# Reshaping a minibinder for an algal kinase

A phenylalanine sits on a helix of deoxynucleoside monophosphate kinase from Coccomyxa viridis, offering its ring to a binding partner. The rest of this target site combines hydrophobic helical surface, several basic side chains and a loop bearing a tyrosine.

Target sequence: MKTDEHIETTGRPAEKMDTLQEGPMVGDRILIGLTGAKYSGKDTLADHLCQSHGFVKYALADPLKEACKSLFGLRDEQLWGDLKEERDMRYDKTPRQLLQILGTDCIRQKVRDDFWIARWQAWLNTAPHTRVVVSDVRFQNEVRAIHDNGGLVLRIERPCLQRSDAHVSEQTHTLGGIDHTILNDLAAADMHRRFDALFPRIVSDLSHDEVAA

Starting minibinder, 71 residues: RRRRGDDAEFEAKFFENFDKRLKALAKFRKDFFKKGDDGDNKDFRKLFFKFLIDFIKKLFEAYDEFRKRQR

Here is the predicted structure of the unmutated complex.
Amino acid sequence: MKTDEHIETTGRPAEKMDTLQEGPMVGDRILIGLTGAKYSGKDTLADHLCQSHGFVKYALADPLKEACKSLFGLRDEQLWGDLKEERDMRYDKTPRQLLQILGTDCIRQKVRDDFWIARWQAWLNTAPHTRVVVSDVRFQNEVRAIHDNGGLVLRIERPCLQRSDAHVSEQTHTLGGIDHTILNDLAAADMHRRFDALFPRIVSDLSHDEVAA
Amino acid sequence: RRRRGDDAEFEAKFFENFDKRLKALAKFRKDFFKKGDDGDNKDFRKLFFKFLIDFIKKLFEAYDEFRKRQR
Repeated sequence: MKTDEHIETTGRPAEKMDTLQEGPMVGDRILIGLTGAKYSGKDTLADHLCQSHGFVKYALADPLKEACKSLFGLRDEQLWGDLKEERDMRYDKTPRQLLQILGTDCIRQKVRDDFWIARWQAWLNTAPHTRVVVSDVRFQNEVRAIHDNGGLVLRIERPCLQRSDAHVSEQTHTLGGIDHTILNDLAAADMHRRFDALFPRIVSDLSHDEVAA
Repeated sequence: RRRRGDDAEFEAKFFENFDKRLKALAKFRKDFFKKGDDGDNKDFRKLFFKFLIDFIKKLFEAYDEFRKRQR
């Protein structure tokens, strides 16, 4: 077929759903979860989605980090900065270890495994009609939660990385339900370009699936 | 009588209460450190982590009970 859309007469082509109606521009939600080893580039890609595609970033670990900040009297540099691997003498633990203790070893394993997911879900329910990227998917039930909300999960792979942490929260290579894999084997800009090439197709497929016959 | 709007209200109240109780626990930590030694107290570290785990478990017992009553 050669003329594939623009039947011009004030008619409305069926494909126009990819370009949101300006009036209800907030009516479409796109949800993407990012997973990958630490240092794979998933935070860099999440920032790109926010800066170039209008996404709002949610880190599943941020409420946990706020909780640890209050509970342990930690500084921002210890949770969101360069001191995450530096031992805190008060506890004889690194901030990363404290996060693993509270978030996984205590709450997920000994109380309920979906606590951080439920917290995200509550936030998501109050932010309709947005583009949301969840930057730090680490567990199988988080992949499921992304899918249950109509989202897709992307894995970022960086070929030169080696496994460096045995804690269960760092075993993202074992996750099922990965919808696409983005290779980060060159510069960050190449990873961004690979996503940018994929993104219009994701938007088109979601629009066609809702409207398509 | 309860609907999906009630579930969202319940979750908002639970997370508000959870945050409030974490702030109370943080105040306890500050008081505990003021009474403790120079922060190299091994007994304090053991006691604090034990208390933290028990506190979190008790908080979620209340959550589970509330969820059962919402059925």

Every structure and binding change here was predicted by computation, and none was observed in an experiment.

The binder met the target with two helices. On the first, F15 and F18 rested against that phenylalanine, target F115, while D19 formed a salt bridge with target R119. The second laid F49, L52, I56 and F60 across a surface that included target F72, I107 and V111. In each round, a script mutated the best design so far, called the parent.

## Round 1: F to E at position 18, F to W at position 48

Predicted binding worsened with this pair. Binder F18 had leaned on target F115, while F48 only grazed target L71, F72 and Y91. The variant could not be placed reliably. A charge facing an aromatic patch is a plausible problem, though the tryptophan may have contributed.

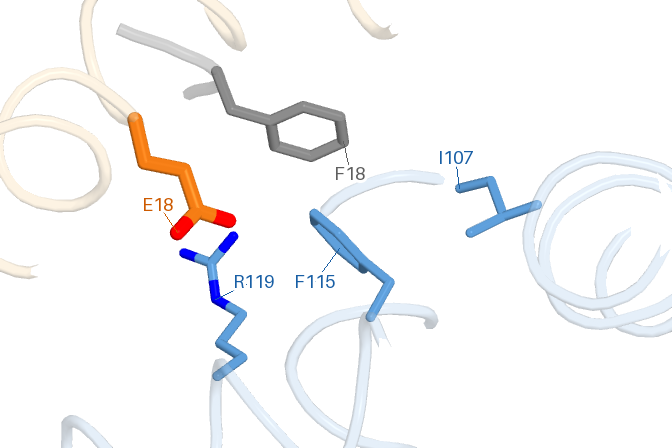
F to E at position 18, overlaid on the parent's pose, with the old side chain gray, the new one orange and target I107, F115 and R119 blue. These views use one predicted model apiece and draw its polar contacts as dashes; the text goes by what most predictions agree on, which may be fewer bonds.

## Round 2: E to K at position 11, R to V at position 45

When evaluated, these mutations hurt predicted binding. Binder E11 had hardly reached target A122, and R45 had lain against target R90. No dependable pose emerged. Valine may be too short to reach that loop, and lysine may suit this basic site poorly.

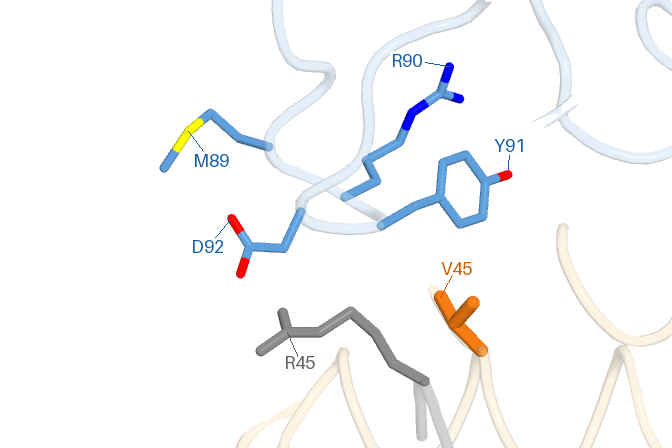
R to V at position 45, overlaid on the parent's pose beside target M89 through D92.

## Round 3: E to L at position 11, R to Q at position 45, I to T at position 56

Of parent and variant, the better predicted binder was the variant, by far. Binder Q45 hydrogen-bonded to the backbone of target R90 and touched target Y91, replacing an arginine-against-arginine contact. Position 56 traded target I107 for C106 and K110, while L11 only brushed the target.

The pose shifted, bringing binder F18, F44 and L52 against target A67, Y91 and C106, respectively. Relieving charge repulsion while adding a hydrogen bond is an appealing explanation, but no mutation was tested alone. All three were carried forward.

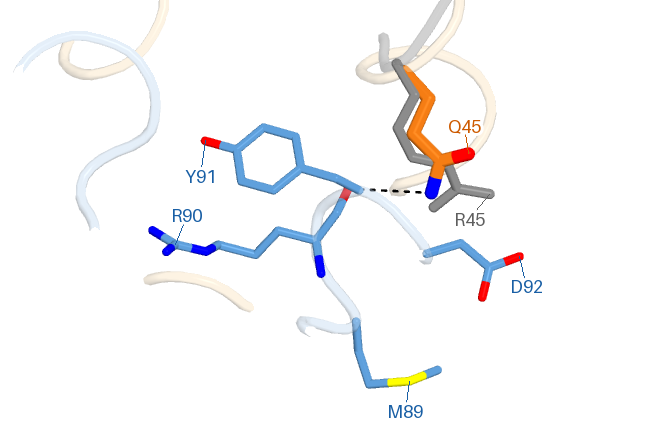
R to Q at position 45, beside target R90 and Y91.

## Round 4: A to I at position 26, N to D at position 41

Computed binding after these mutations was far weaker, with no trustworthy pose. Binder A26 had skimmed target S70 and L71, and N41 had hydrogen-bonded to the backbone of target M89. Isoleucine may crowd the first spot, while aspartate lacks asparagine's ability to donate a side-chain hydrogen bond.

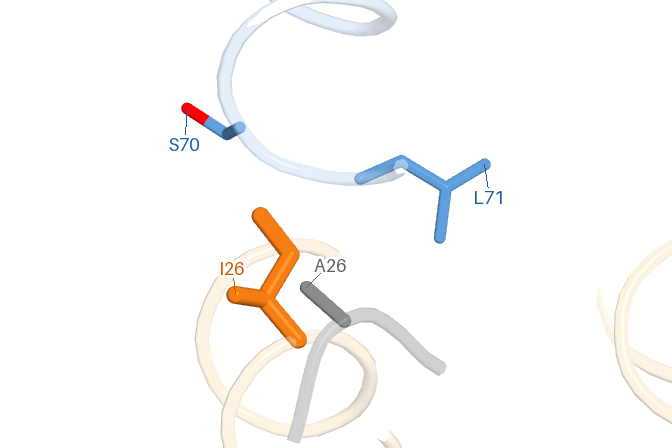
A to I at position 26, near target S70 and L71.

## Round 5: L to F at position 52

This single mutation sent predicted binding sharply down from the parent. Binder L52 had touched target C106; the ring met target L71 and L102 instead. The pose moved, and binder F48 and F49 both lost target Y91. The extra bulk apparently found its own contacts at its neighbours' expense.

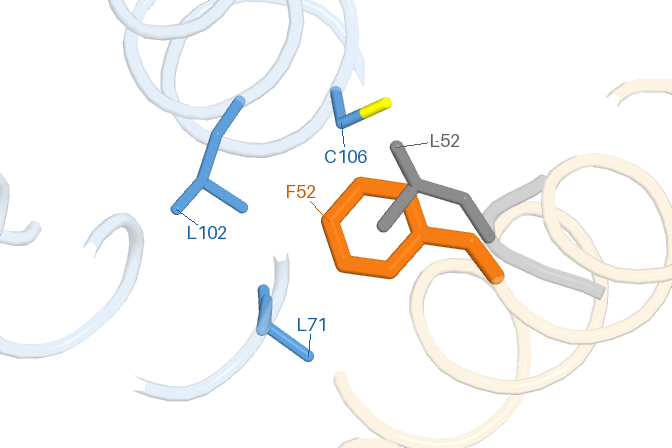
L to F at position 52, with the parent overlaid on the new pose, near target L71, L102 and C106.

## Round 6: F to W at position 14, R to L at position 29

These substitutions greatly reduced predicted affinity and left the pose uncertain. Binder F14 had rested on target F115. Binder R29, despite the nearby positive charge of target R90, had hydrogen-bonded to the backbone of target S70 and L71. Leucine cannot make those bonds, although the larger ring at 14 could also be responsible.

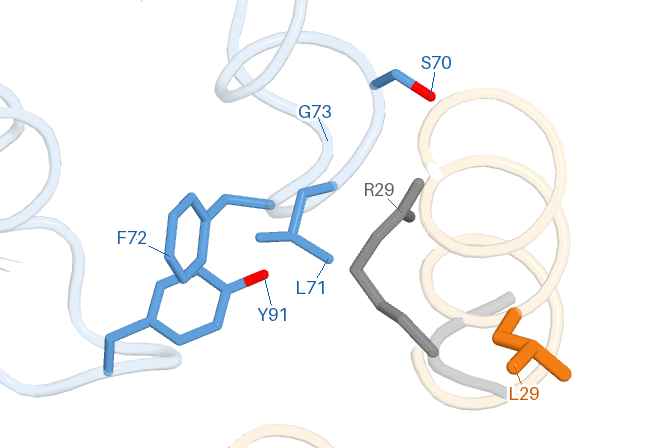
R to L at position 29, overlaid on the parent's pose near target S70, L71 and F72.

## Round 7: D to G at position 37, D to N at position 40, N to L at position 41

Modelled binding worsened with this trio. Binder loop positions 37 and 40 made no lasting target contact before or after. Binder L41 gave up the hydrogen bond to target M89, and in the shifted pose Q45 lost its bond to target R90. New contacts from binder F49 and I53 seemingly did not compensate.

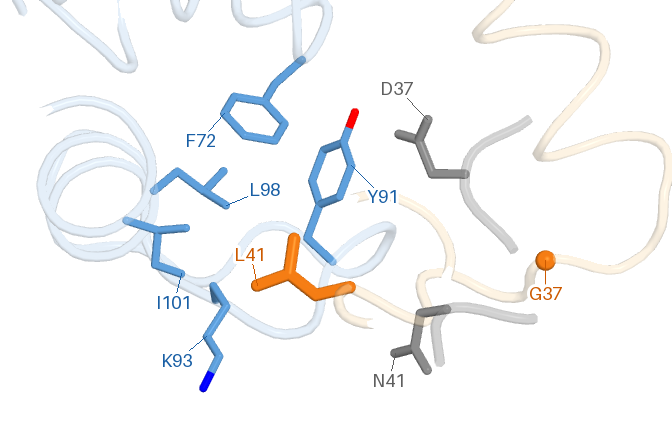
N to L at position 41 and D to G at position 37, with the parent overlaid on the new pose and target F72, Y91 and K93 drawn.

## Round 8: L to Y at position 52, L to I at position 59

On evaluation, this pair badly hurt predicted binding. The binder's leucines had touched target C106 and V111, respectively, and the variant had no reliable placement. Crowding by tyrosine would echo round 5, but isoleucine's different branching may have mattered too.

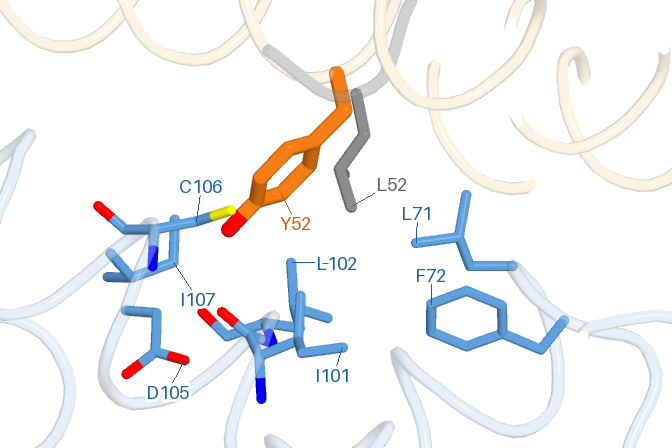
L to Y at position 52, overlaid on the parent's pose among target L71, L102 and C106.

## Round 9: L to F at position 59

Between the parent and this variant, the prediction strongly favored the parent. Binder L59 had nestled against target V111, whereas phenylalanine found no consistent partner. The pose shifted, and binder F48 and F49 again lost target Y91, suggesting that the ring fitted poorly despite being hydrophobic.

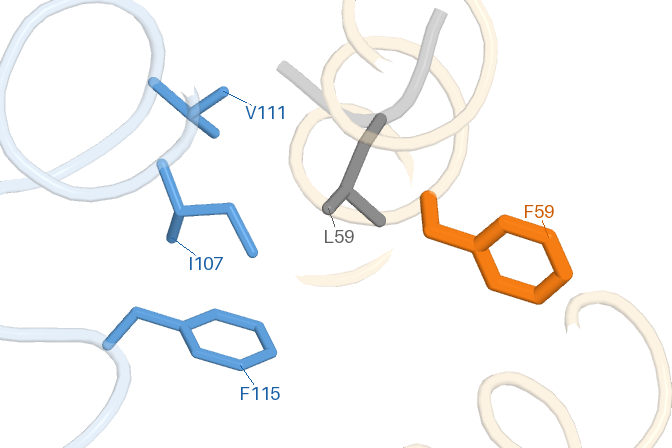
L to F at position 59, near target I107, V111 and F115.

## Round 10: F to I at position 14, F to M at positions 15 and 49

Predicted binding was much weaker after these mutations, and the pose was unresolved. Binder F14 and F15 had both met target F115, while F49 had touched target Y91, K93 and L98. The replacements stayed hydrophobic, so the flat shape of at least one ring probably mattered.

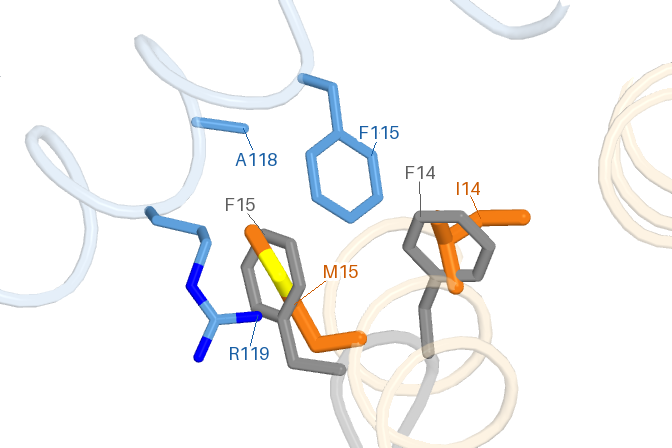
F to M at position 15 and F to I at position 14, near target F115, A118 and R119.

## Round 11: L to I at position 25

With this mutation on the binder, computed binding fell below the parent's. Both side chains touched target L71. Elsewhere, binder F49 exchanged target Y91 for I101, and other contacts appeared. The contacts do not clearly explain the decline.

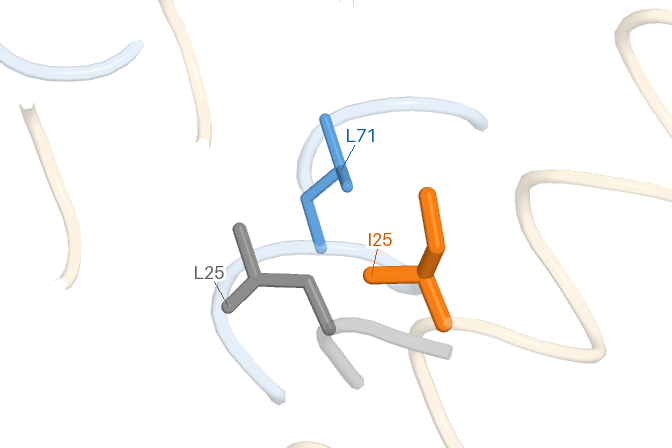
L to I at position 25, against target L71.

## Round 12: F to I at position 48, L to V at position 52, T to H at position 56

The substitutions cut expected affinity steeply, leaving no credible pose. Binder F48 had covered target L71, F72 and Y91, while L52 and T56 shared target C106. Shrinking two side chains and enlarging a third on successive turns probably spoiled the second helix's fit.

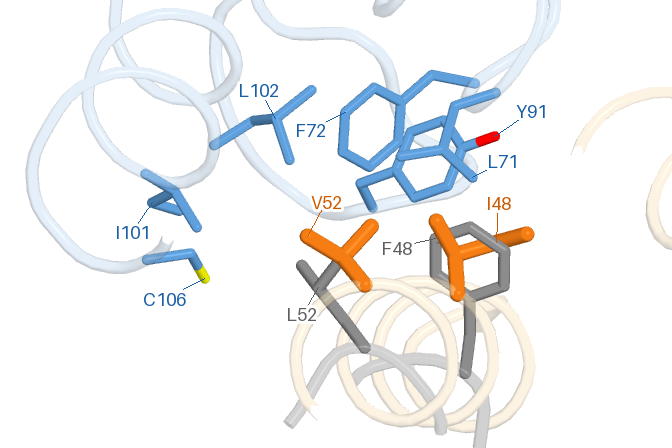
L to V at position 52 and F to I at position 48, overlaid on the parent's pose near target L71, F72, Y91 and C106.

## Round 13: R to L at position 3, F to L at position 15, F to Y at position 44

Predicted binding worsened greatly with these mutations. Binder R3 had no regular partner, F15 had spanned target F115, A118 and R119, and F44 had met target Y91. Losing the ring at 15 is a reasonable suspect, but the variant's pose was too uncertain to tell.

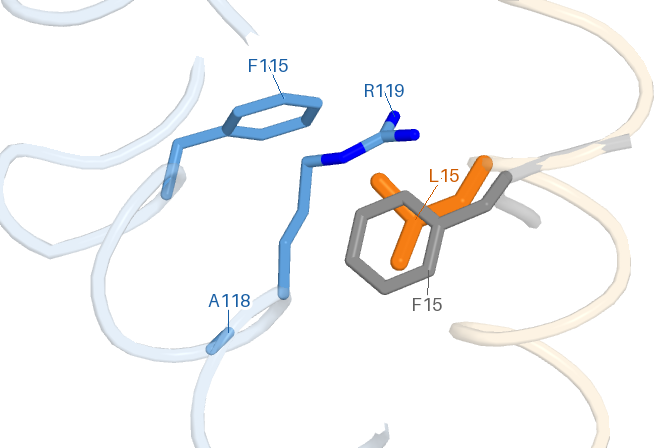
F to L at position 15, beside target F115, A118 and R119.

## Round 14: F to W at position 15, A to Q at position 26, Q to E at position 45

Evaluated together, these mutations severely hurt modelled binding, and no clear pose remained. Tryptophan added bulk by target F115, as did glutamine by target S70. Glutamate removed the amide that had bonded to the backbone of target R90. Any of them could explain the loss.

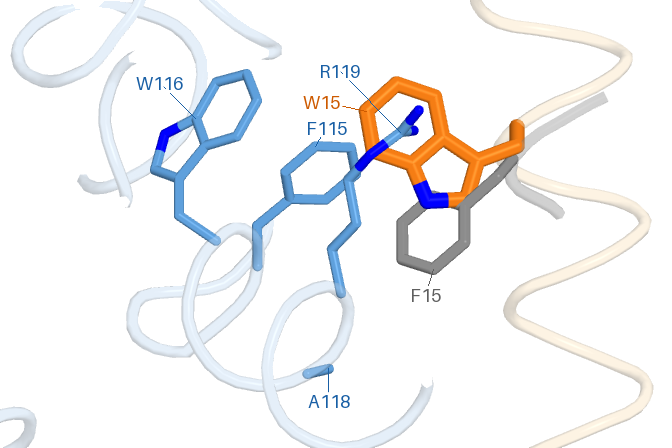
F to W at position 15, near target F115, W116 and R119.

## Round 15: F to R at position 60

Of the two designs, the arginine variant was predicted to bind better. Binder F60 had simply rested on target V111. Arginine kept that contact and added a hydrogen bond to the same residue's backbone, while binder F18 gained target I107. A long stem with a polar tip seems well suited here. This variant became the parent.

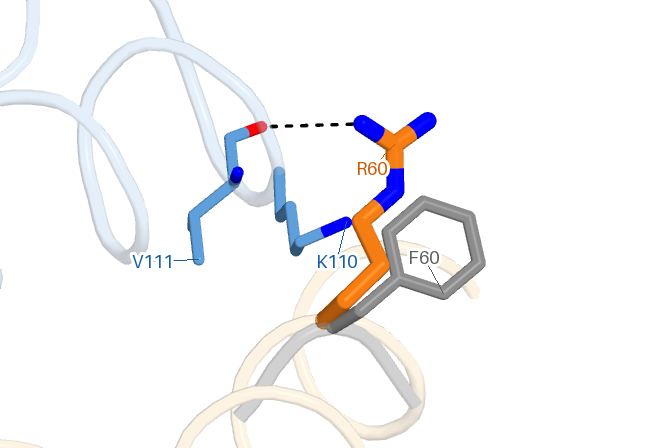
F to R at position 60, with the earlier binder overlaid on the new pose beside target K110 and V111.

## Round 16: R to D at position 3, A to Y at position 26

Binding after this pair was predicted to be far weaker. Binder position 3 still lacked a stable contact. Binder Y26 pressed against target S70, but R29 lost target F72, and F18 lost target A67 and I107. The large ring may have wedged the first helix out of its best fit.

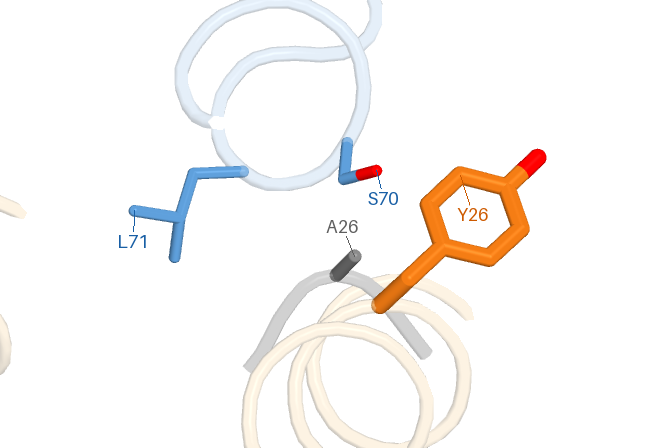
A to Y at position 26, beside target S70 and L71.

## Round 17: K to E at position 57

This charge reversal left predicted binding about level with the parent's. Neither side chain held a target contact, which probably explains the indifference, although binder F18 lost target I107. The mutation was not kept.

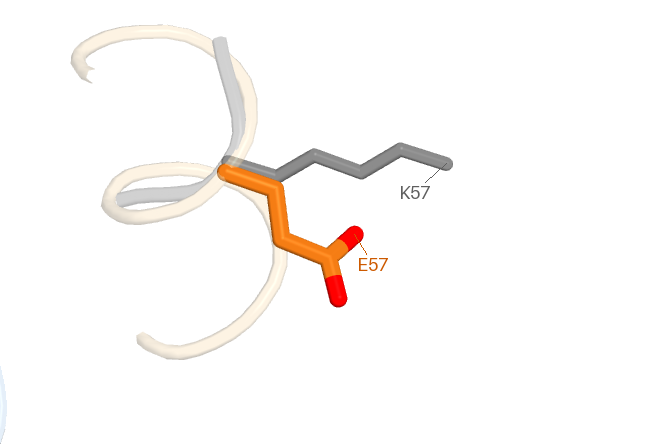
K to E at position 57, with no target residue close enough to draw.

## Round 18: A to K at position 8, L to V at position 22

These substitutions enhanced predicted affinity. Binder position 8 lost a faint contact with target N125. Binder V22 kept target L71 but released A67, and binder L52 gained target L71. The smaller valine may have let the helices settle, though the contacts offer no clear explanation. Both mutations were kept.

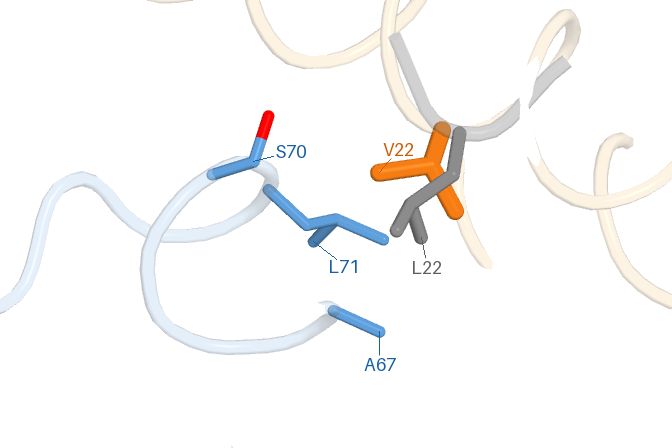
L to V at position 22, near target A67, S70 and L71.

## The final design

The round 18 variant was the best overall, with a confidently modelled interface and far better predicted binding than the start. It carried the new residues K8, L11, V22, Q45, T56 and R60.

Final sequence: RRRRGDDKEFLAKFFENFDKRVKALAKFRKDFFKKGDDGDNKDFQKLFFKFLIDFTKKLREAYDEFRKRQR

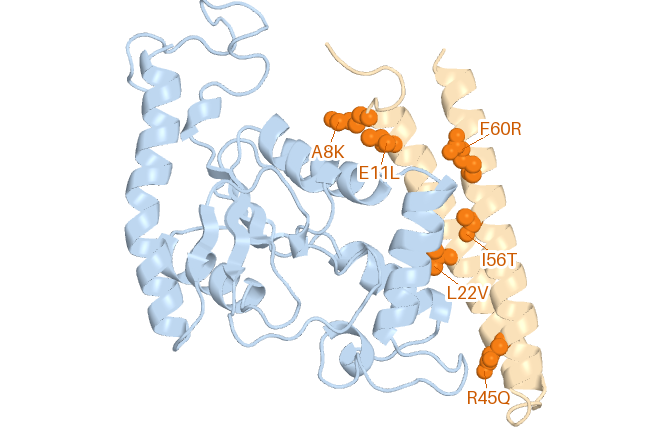
The final complex, with the target pale blue, the binder pale orange and side chains that differ from the start as orange spheres.

## What this target wants

The predictions favor a closely fitted hydrophobic face. Binder phenylalanines 14, 15 and 18 gathered around target F115, and those at 44, 48 and 49 around target Y91. Binder V22, L25 and L52 met target L71, T56 met target C106, and L59 met target V111.

They also favor polar side chains that reach the target's backbone: binder R29 to target S70 and L71, N41 to target M89, Q45 to target R90, and R60 to target V111. Of these, only R60 was tested alone. Binder D6 and D19 added salt bridges to target R112 and R119.

The clearest things to avoid are phenylalanine at binder position 52 or 59 and isoleucine at 25, each of which lowered predicted binding by itself. Combined mutations argue more tentatively against enlarging A26, replacing the phenylalanines that face target F115 and Y91, or removing the hydrogen-bond donors at binder positions 29, 41 and 45.